The target is large ribosomal subunit protein uL23 from Alphaproteobacteria.

Target sequence: MDATVDSYDSVLSPVITEKATMASQYNQVTFKVSINSSKPEIKKAVERIFGVQVIGINTIRVKGKLKKFKGKIGKTPAFKKAIVTLKEGDTIDITQNIQ

Starting nanobody, numbered sequentially: QVQLVESGGGPVEAGGSLRLSCAASGRTSGILVTAWFRQAPGKEREFLSVLLRGGKLESIADSVKGRFTMSRDPAKITVYLQMNGLKPEDTAVYYCAASSTYYFDLEELIRNFSDWGQGTQVTVSS

All structures and binding outcomes here are computational predictions, and none has been measured.

## Mutant 1: Gly54→Tyr

Gly54→Tyr in CDR2 is predicted to be severely damaging. The glycine forms a backbone hydrogen bond with target Ile49, whereas the mutant cannot be placed reliably. A bulky ring may not fit where the backbones meet.

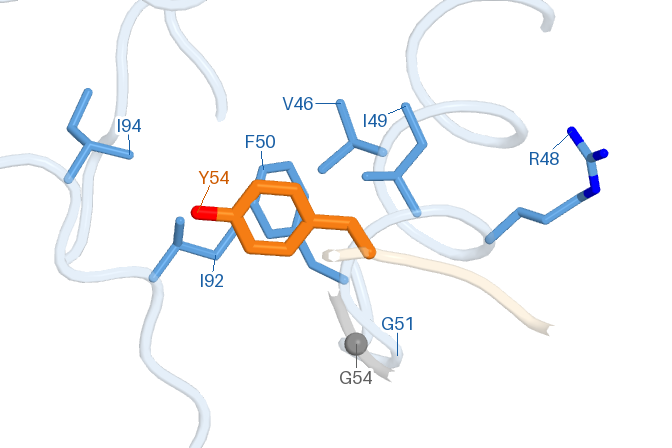
Gly54→Tyr overlaid on the parent's pose near target Arg48, Ile49 and Phe50, with the old side chain gray, the new orange and target residues blue. Here and below, any dashes link polar atoms that lie close in one sampled model; the text follows the consensus of the predictions, so the two can differ.

## Mutant 2: Tyr102→His

Predicted affinity decreases with Tyr102→His in CDR3. Histidine keeps the backbone hydrogen bond to target Leu12 and the packing on Ile49, but loses tyrosine's hydrogen bond to Arg48. The smaller, more polar ring may suit this largely hydrophobic spot less well.

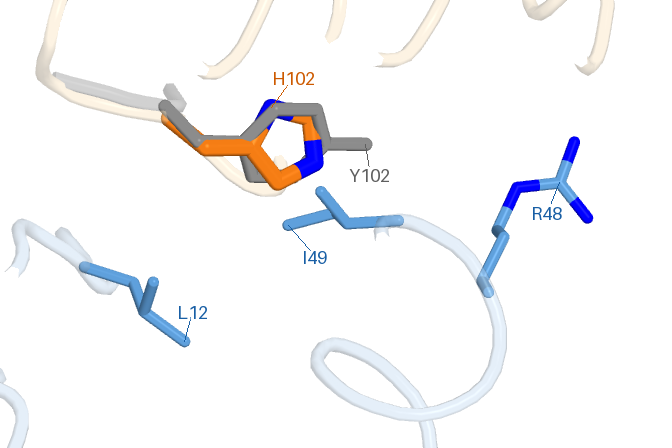
Tyr102→His with target Leu12, Arg48 and Ile49.

## Mutant 3: Phe104→Trp

Phe104→Trp in CDR3 is predicted to be tolerated, ranking about level with the parent. Tryptophan still rests against target Ser10 and Ala45 but gives up the Val11 contact and the backbone hydrogen bond to Ser10. Its larger surface may compensate. The parent is retained.

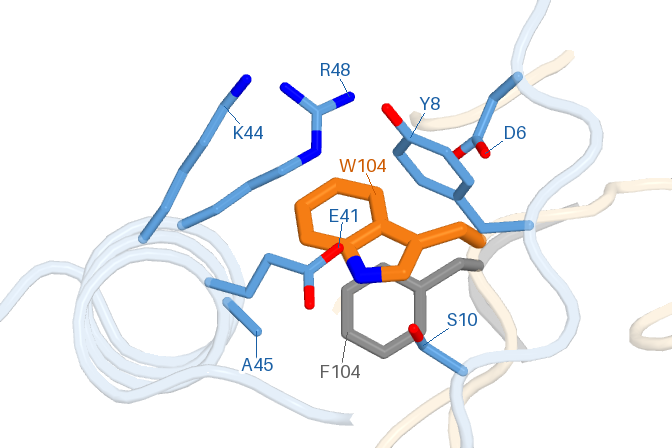
Phe104→Trp with target Ser10, Glu41 and Ala45.

## Mutant 4: Leu52→Phe

The CDR2 mutant Leu52→Phe ranks worse. Both side chains lie against target Arg48 and Ile49. Binder Tyr102 and Phe104 gain contacts around Arg48, while Phe104 loses target Val11. The ring may disturb its neighbours, though the contacts give no clear cause.

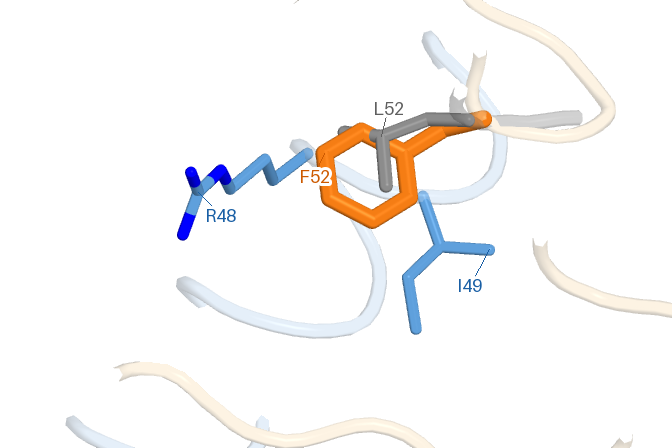
Leu52→Phe with target Arg48 and Ile49.

## Mutant 5: Gly30→Leu

Gly30→Leu in CDR1 is predicted to boost binding. Glycine only grazes target Pro14, Ile16 and Ile94, whereas leucine packs against Pro14 and Ile16. Covering this hydrophobic patch probably outweighs binder Phe104 losing contact with target Val11. This mutant becomes the parent.

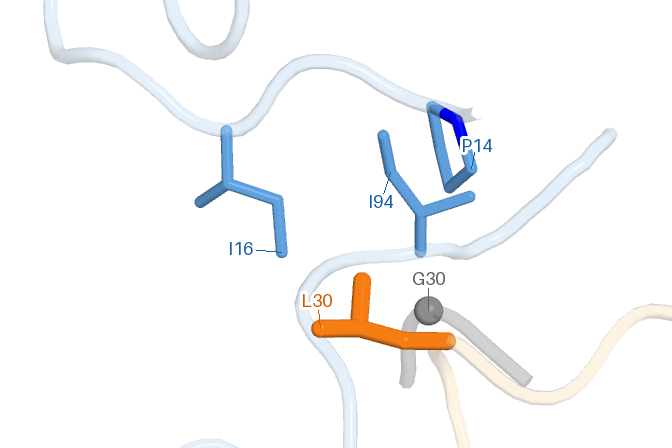
Gly30→Leu with target Pro14, Ile16 and Ile94.

## Mutant 6: Leu52→Arg, Gly54→Tyr

Together, Leu52→Arg and Gly54→Tyr sharply decrease predicted affinity. No dependable pose emerges to replace the parent's CDR2 contacts with target Arg48 and Ile49. Arginine could repel Arg48, but Tyr54 was already damaging alone, so arginine's share is unknown.

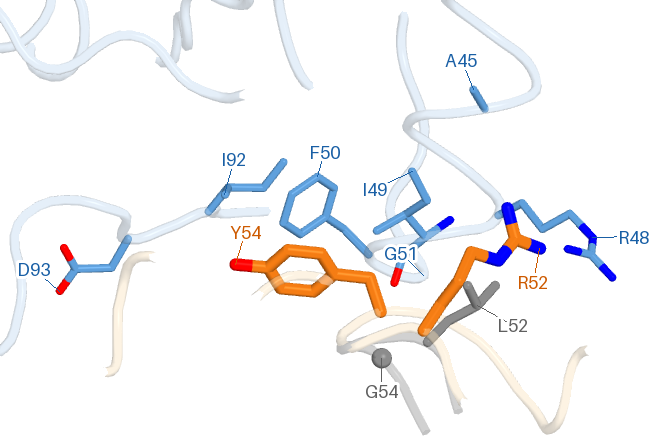
Leu52→Arg and Gly54→Tyr overlaid on the parent's pose near target Arg48, Ile49 and Phe50.

## Mutant 7: Gly26→Arg, Leu52→Pro, Ser100→Thr, Tyr102→Leu

Combining Gly26→Arg, Leu52→Pro, Ser100→Thr and Tyr102→Leu ranks far worse, and the binding arrangement is uncertain. Binder Gly26 (CDR1) and Ser100 (CDR3) scarcely reach the target, while Leu52 and Tyr102 both press on target Ile49. Disrupting that pair is a plausible cause, but no substitution is isolated.

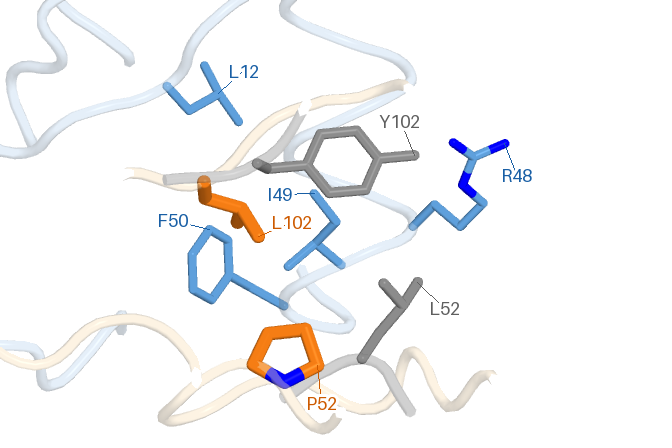
Leu52→Pro and Tyr102→Leu with target Leu12, Arg48, Ile49 and Phe50.

## Mutant 8: Ser100→Arg

Ser100→Arg is expected to give a weaker binder. Serine skims target Leu12, Ser13 and Pro14, and arginine only brushes the last two, finding no charged partner. Binder Tyr102 gains packing on target Ala45, so the contacts leave the decline unexplained.

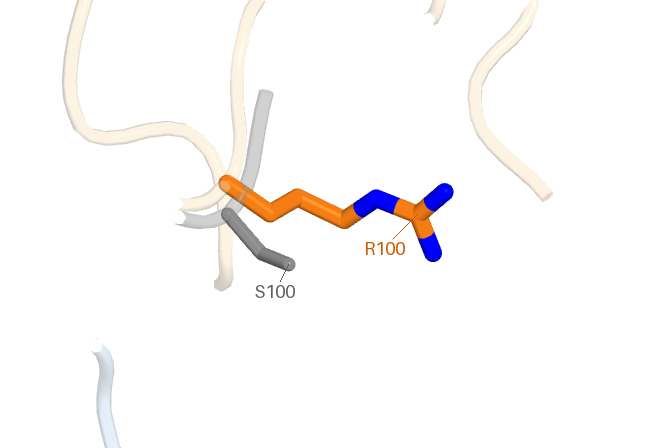
Close-up of Ser100→Arg, with no target residue near enough to draw.

## Mutant 9: Leu32→Asn

Leu32→Asn in CDR1 is predicted to diminish binding greatly. Leucine sits against target Leu12, Pro14 and Phe50, and without it no convincing complex forms. Asparagine is similar in size but polar, which suggests that this site needs a hydrophobic side chain.

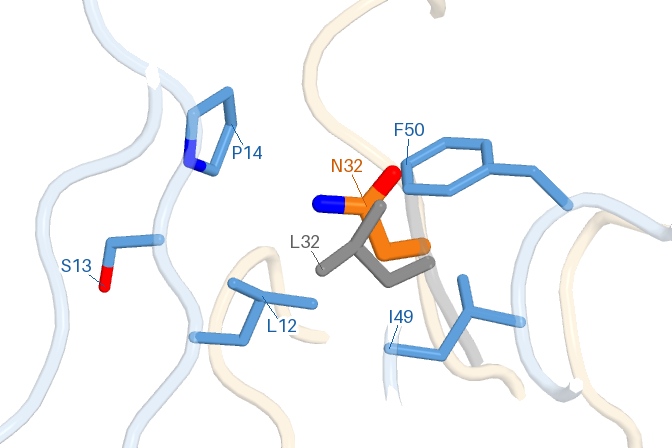
Leu32→Asn with target Leu12, Pro14 and Phe50.

## Mutant 10: Thr101→Tyr, Phe104→Tyr

With Thr101→Tyr and Phe104→Tyr in CDR3, predicted affinity decreases. Position 101 goes from marginal contact to packing on target Ser13. Tyr104 keeps target Ala45, reaches Asp9 and hydrogen-bonds to the Glu41 backbone, but loses both packing and backbone bonding with Ser10. That trade may be unfavorable, although either substitution could be responsible.

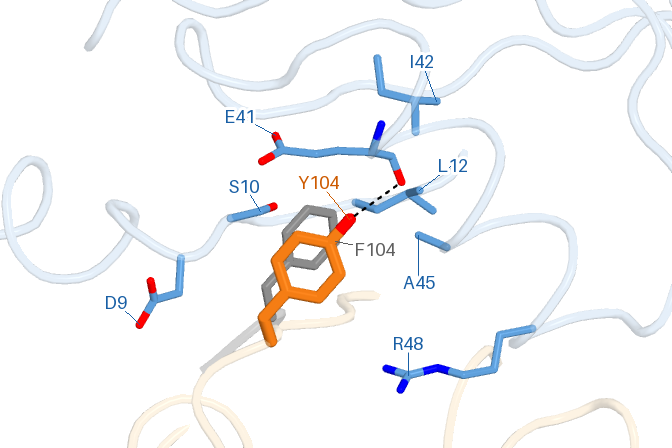
Phe104→Tyr with target Asp9, Ser10, Glu41 and Ala45.

## Mutant 11: Tyr102→Asn

Tyr102→Asn is expected to be a much weaker binder and has no reliable pose. A short amide probably cannot cover target Ile49 as the ring does, which may also undermine the backbone bond to Leu12.

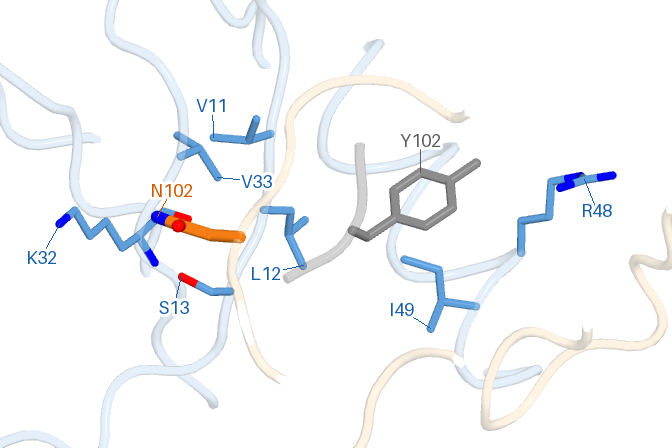
Tyr102→Asn overlaid on the parent's pose near target Leu12, Arg48 and Ile49.

## Mutant 12: Gly26→Ala, Leu30→Ile, Gly54→Lys, Glu58→Gln

The set Gly26→Ala, Leu30→Ile, Gly54→Lys and Glu58→Gln is predicted to be strongly damaging. Ala26 stays peripheral, and Ile30 adds target Ile94 to Pro14 and Ile16. Lys54 keeps the backbone bond to target Ile49 and reaches Phe50 and Gly51. However, Gln58 in CDR2 forfeits the salt bridge to target Arg48, and binder Ser29 loses its hydrogen bond and packing with target Ile94. These losses may outweigh the added packing.

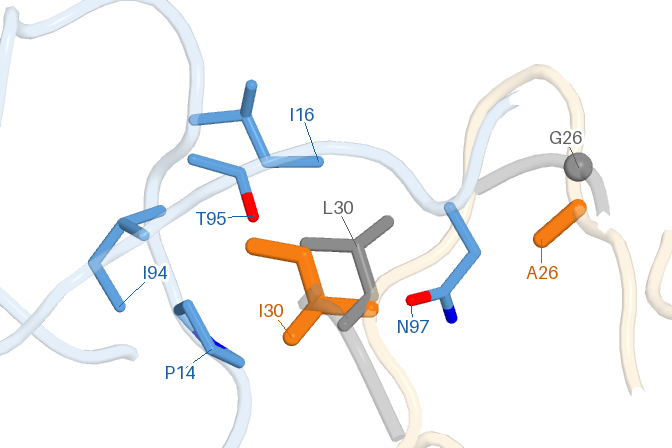
Gly26→Ala and Leu30→Ile with target Pro14, Ile16, Ile94 and Asn97.

## Mutant 13: Gly54→Ser, Thr101→Ile

With Gly54→Ser and Thr101→Ile, predicted affinity increases. Serine preserves the backbone bond to target Ile49, adds a hydrogen bond to the Arg48 backbone and packs on Phe50. Isoleucine turns a glancing contact with target Val11 into hydrophobic packing. Either or both may help, despite binder Glu108 now approaching the like-charged target Asp9. Both are carried forward in the new parent.

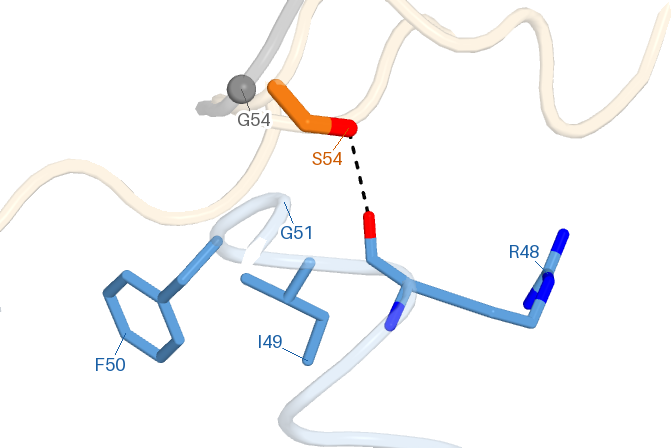
Gly54→Ser with target Arg48, Ile49, Phe50 and Gly51.

## Mutant 14: Tyr102→Phe

Tyr102→Phe ranks far worse. Phenylalanine keeps target Ile49 and adds Ala45, but the backbone hydrogen bond to Leu12 disappears. Only a hydroxyl is removed, so the cost may come indirectly, through how the loop sits.

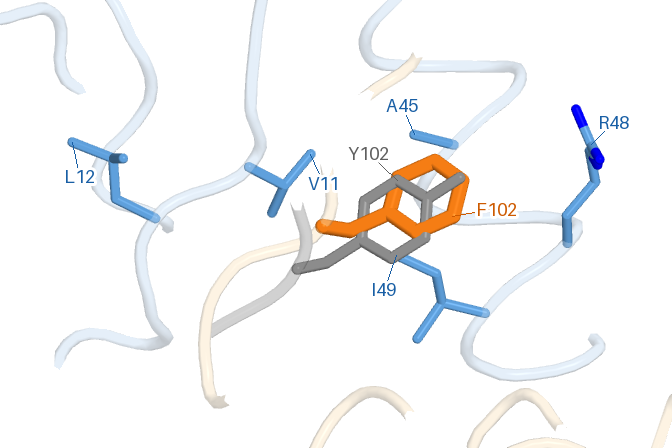
Tyr102→Phe with target Leu12, Ala45 and Ile49.

## Mutant 15: Gly26→Asp, Ser100→Asp, Tyr102→Lys, Phe104→Leu

Predicted affinity falls steeply with Gly26→Asp, Ser100→Asp, Tyr102→Lys and Phe104→Leu. Neither aspartate makes substantial contact. Lys102 and Leu104 lose the backbone bonds to target Leu12 and Ser10, and Leu104 also leaves Glu41 and Ala45. The pose shifts, and binder Ser29 detaches from target Ile94 and Gln96. Removing both rings may unseat CDR3, though the effects cannot be separated.

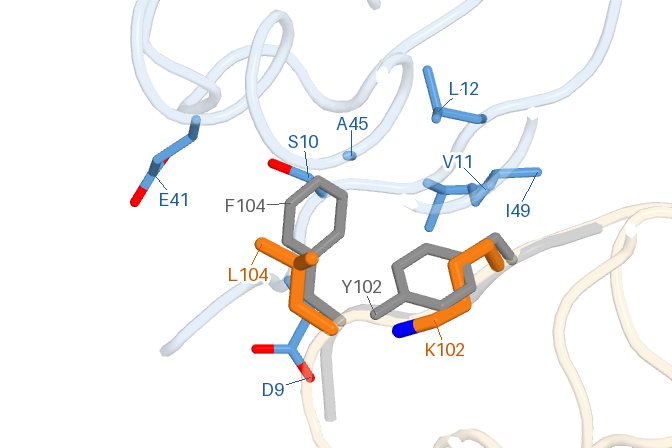
Tyr102→Lys and Phe104→Leu with target Ser10, Leu12, Ala45 and Ile49.

## Mutant 16: Lys56→Glu, Tyr102→Phe, Tyr103→His, Leu109→Met

The combination of Lys56→Glu, Tyr102→Phe, Tyr103→His and Leu109→Met is predicted to be advantageous and becomes the parent. In CDR2, Glu56 replaces a like-charge pairing with target Arg48 by a salt bridge. In CDR3, His103 keeps target Val11 and adds packing and a hydrogen bond with Asp9, which binder Asp105 and Glu108 now also contact. Met109, like leucine, makes no lasting contact.

Phe102 packs on target Ala45 and Ile49 and, unlike in mutant 14, keeps the backbone bond to Leu12. Its effect apparently depends on its neighbours, and no single substitution can be credited.

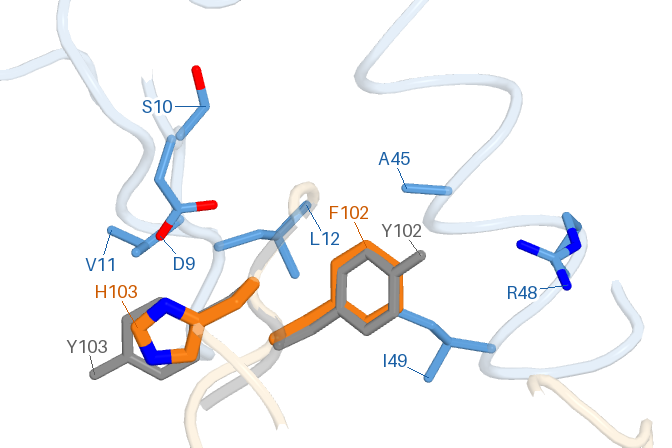
Tyr102→Phe and Tyr103→His with target Asp9, Val11, Leu12, Ala45 and Ile49.

## Mutant 17: Ser54→Ala, Phe102→Asn

Ser54→Ala with Phe102→Asn is expected to bind far more weakly, and no trustworthy pose is found. Alanine lacks the hydroxyl that can bond to the target Arg48 backbone, and asparagine removes the ring from Ala45 and Ile49. Asn102 was damaging alone in an earlier parent, so it may suffice here.

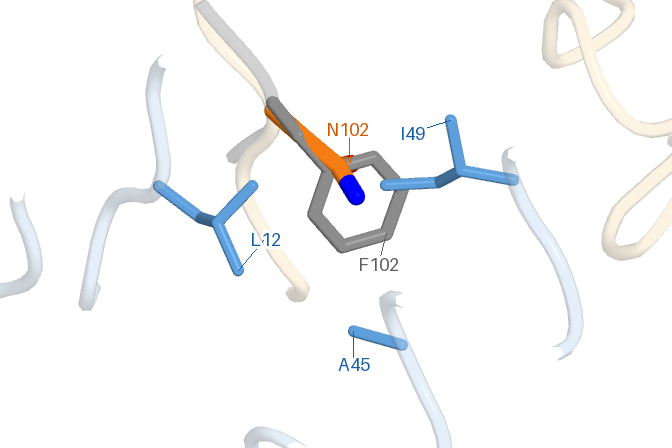
Phe102→Asn overlaid on the parent's pose near target Leu12, Ala45 and Ile49.

## Final design

Mutant 16 is the best design overall, carrying Gly30→Leu, Gly54→Ser, Lys56→Glu, Thr101→Ile, Tyr102→Phe, Tyr103→His and Leu109→Met. It ranks far better than the starting nanobody, with moderate confidence in its predicted interface.

Final sequence: QVQLVESGGGPVEAGGSLRLSCAASGRTSLILVTAWFRQAPGKEREFLSVLLRSGELESIADSVKGRFTMSRDPAKITVYLQMNGLKPEDTAVYYCAASSIFHFDLEEMIRNFSDWGQGTQVTVSS

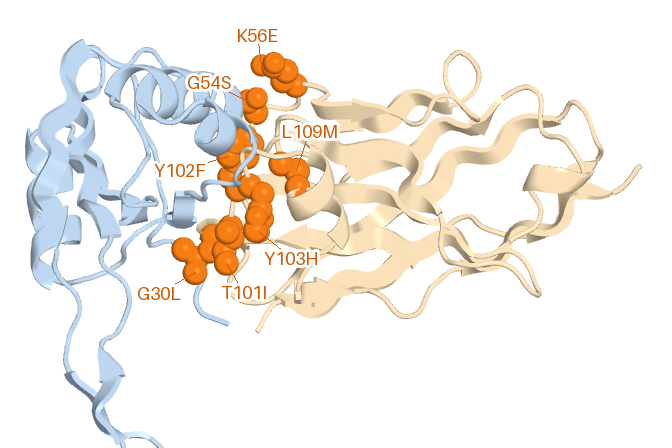
The final complex, with the target pale blue, the binder pale orange and side chains that differ from the start as orange spheres.

## What the predictions favor

In CDR1, the predictions favor hydrophobic side chains: Leu30 on target Pro14 and Ile16, and Leu32 on target Pro14, Ile49 and Phe50. Binder Ser29 holds the target Ile94 backbone.

In CDR2, they favor Leu52 against target Arg48 and Ile49, and glycine or serine at 54, bonded to the Ile49 backbone. Acidic residues at binder 56 and 58 complement target Arg48, although neither was changed alone. Binder Arg53, never varied, bonds to the target Asp93 backbone.

In CDR3, they favor aromatic rings at 102 and 104, packed on target Ile49 and Ala45, with backbone bonds to Leu12 and Ser10. Position 102 takes tyrosine, or phenylalanine in a context that preserves its backbone bond, and 104 tolerates tryptophan. Binder Ile101 on target Val11 and His103 on target Asp9 are supported only in combinations.

The predictions argue against asparagine at binder 32, asparagine or histidine at 102, rings at 52 or 54, and arginine at 100. Extra contacts alone are a poor guide, since several mutants gain packing, lose a hydrogen bond or salt bridge, and rank worse.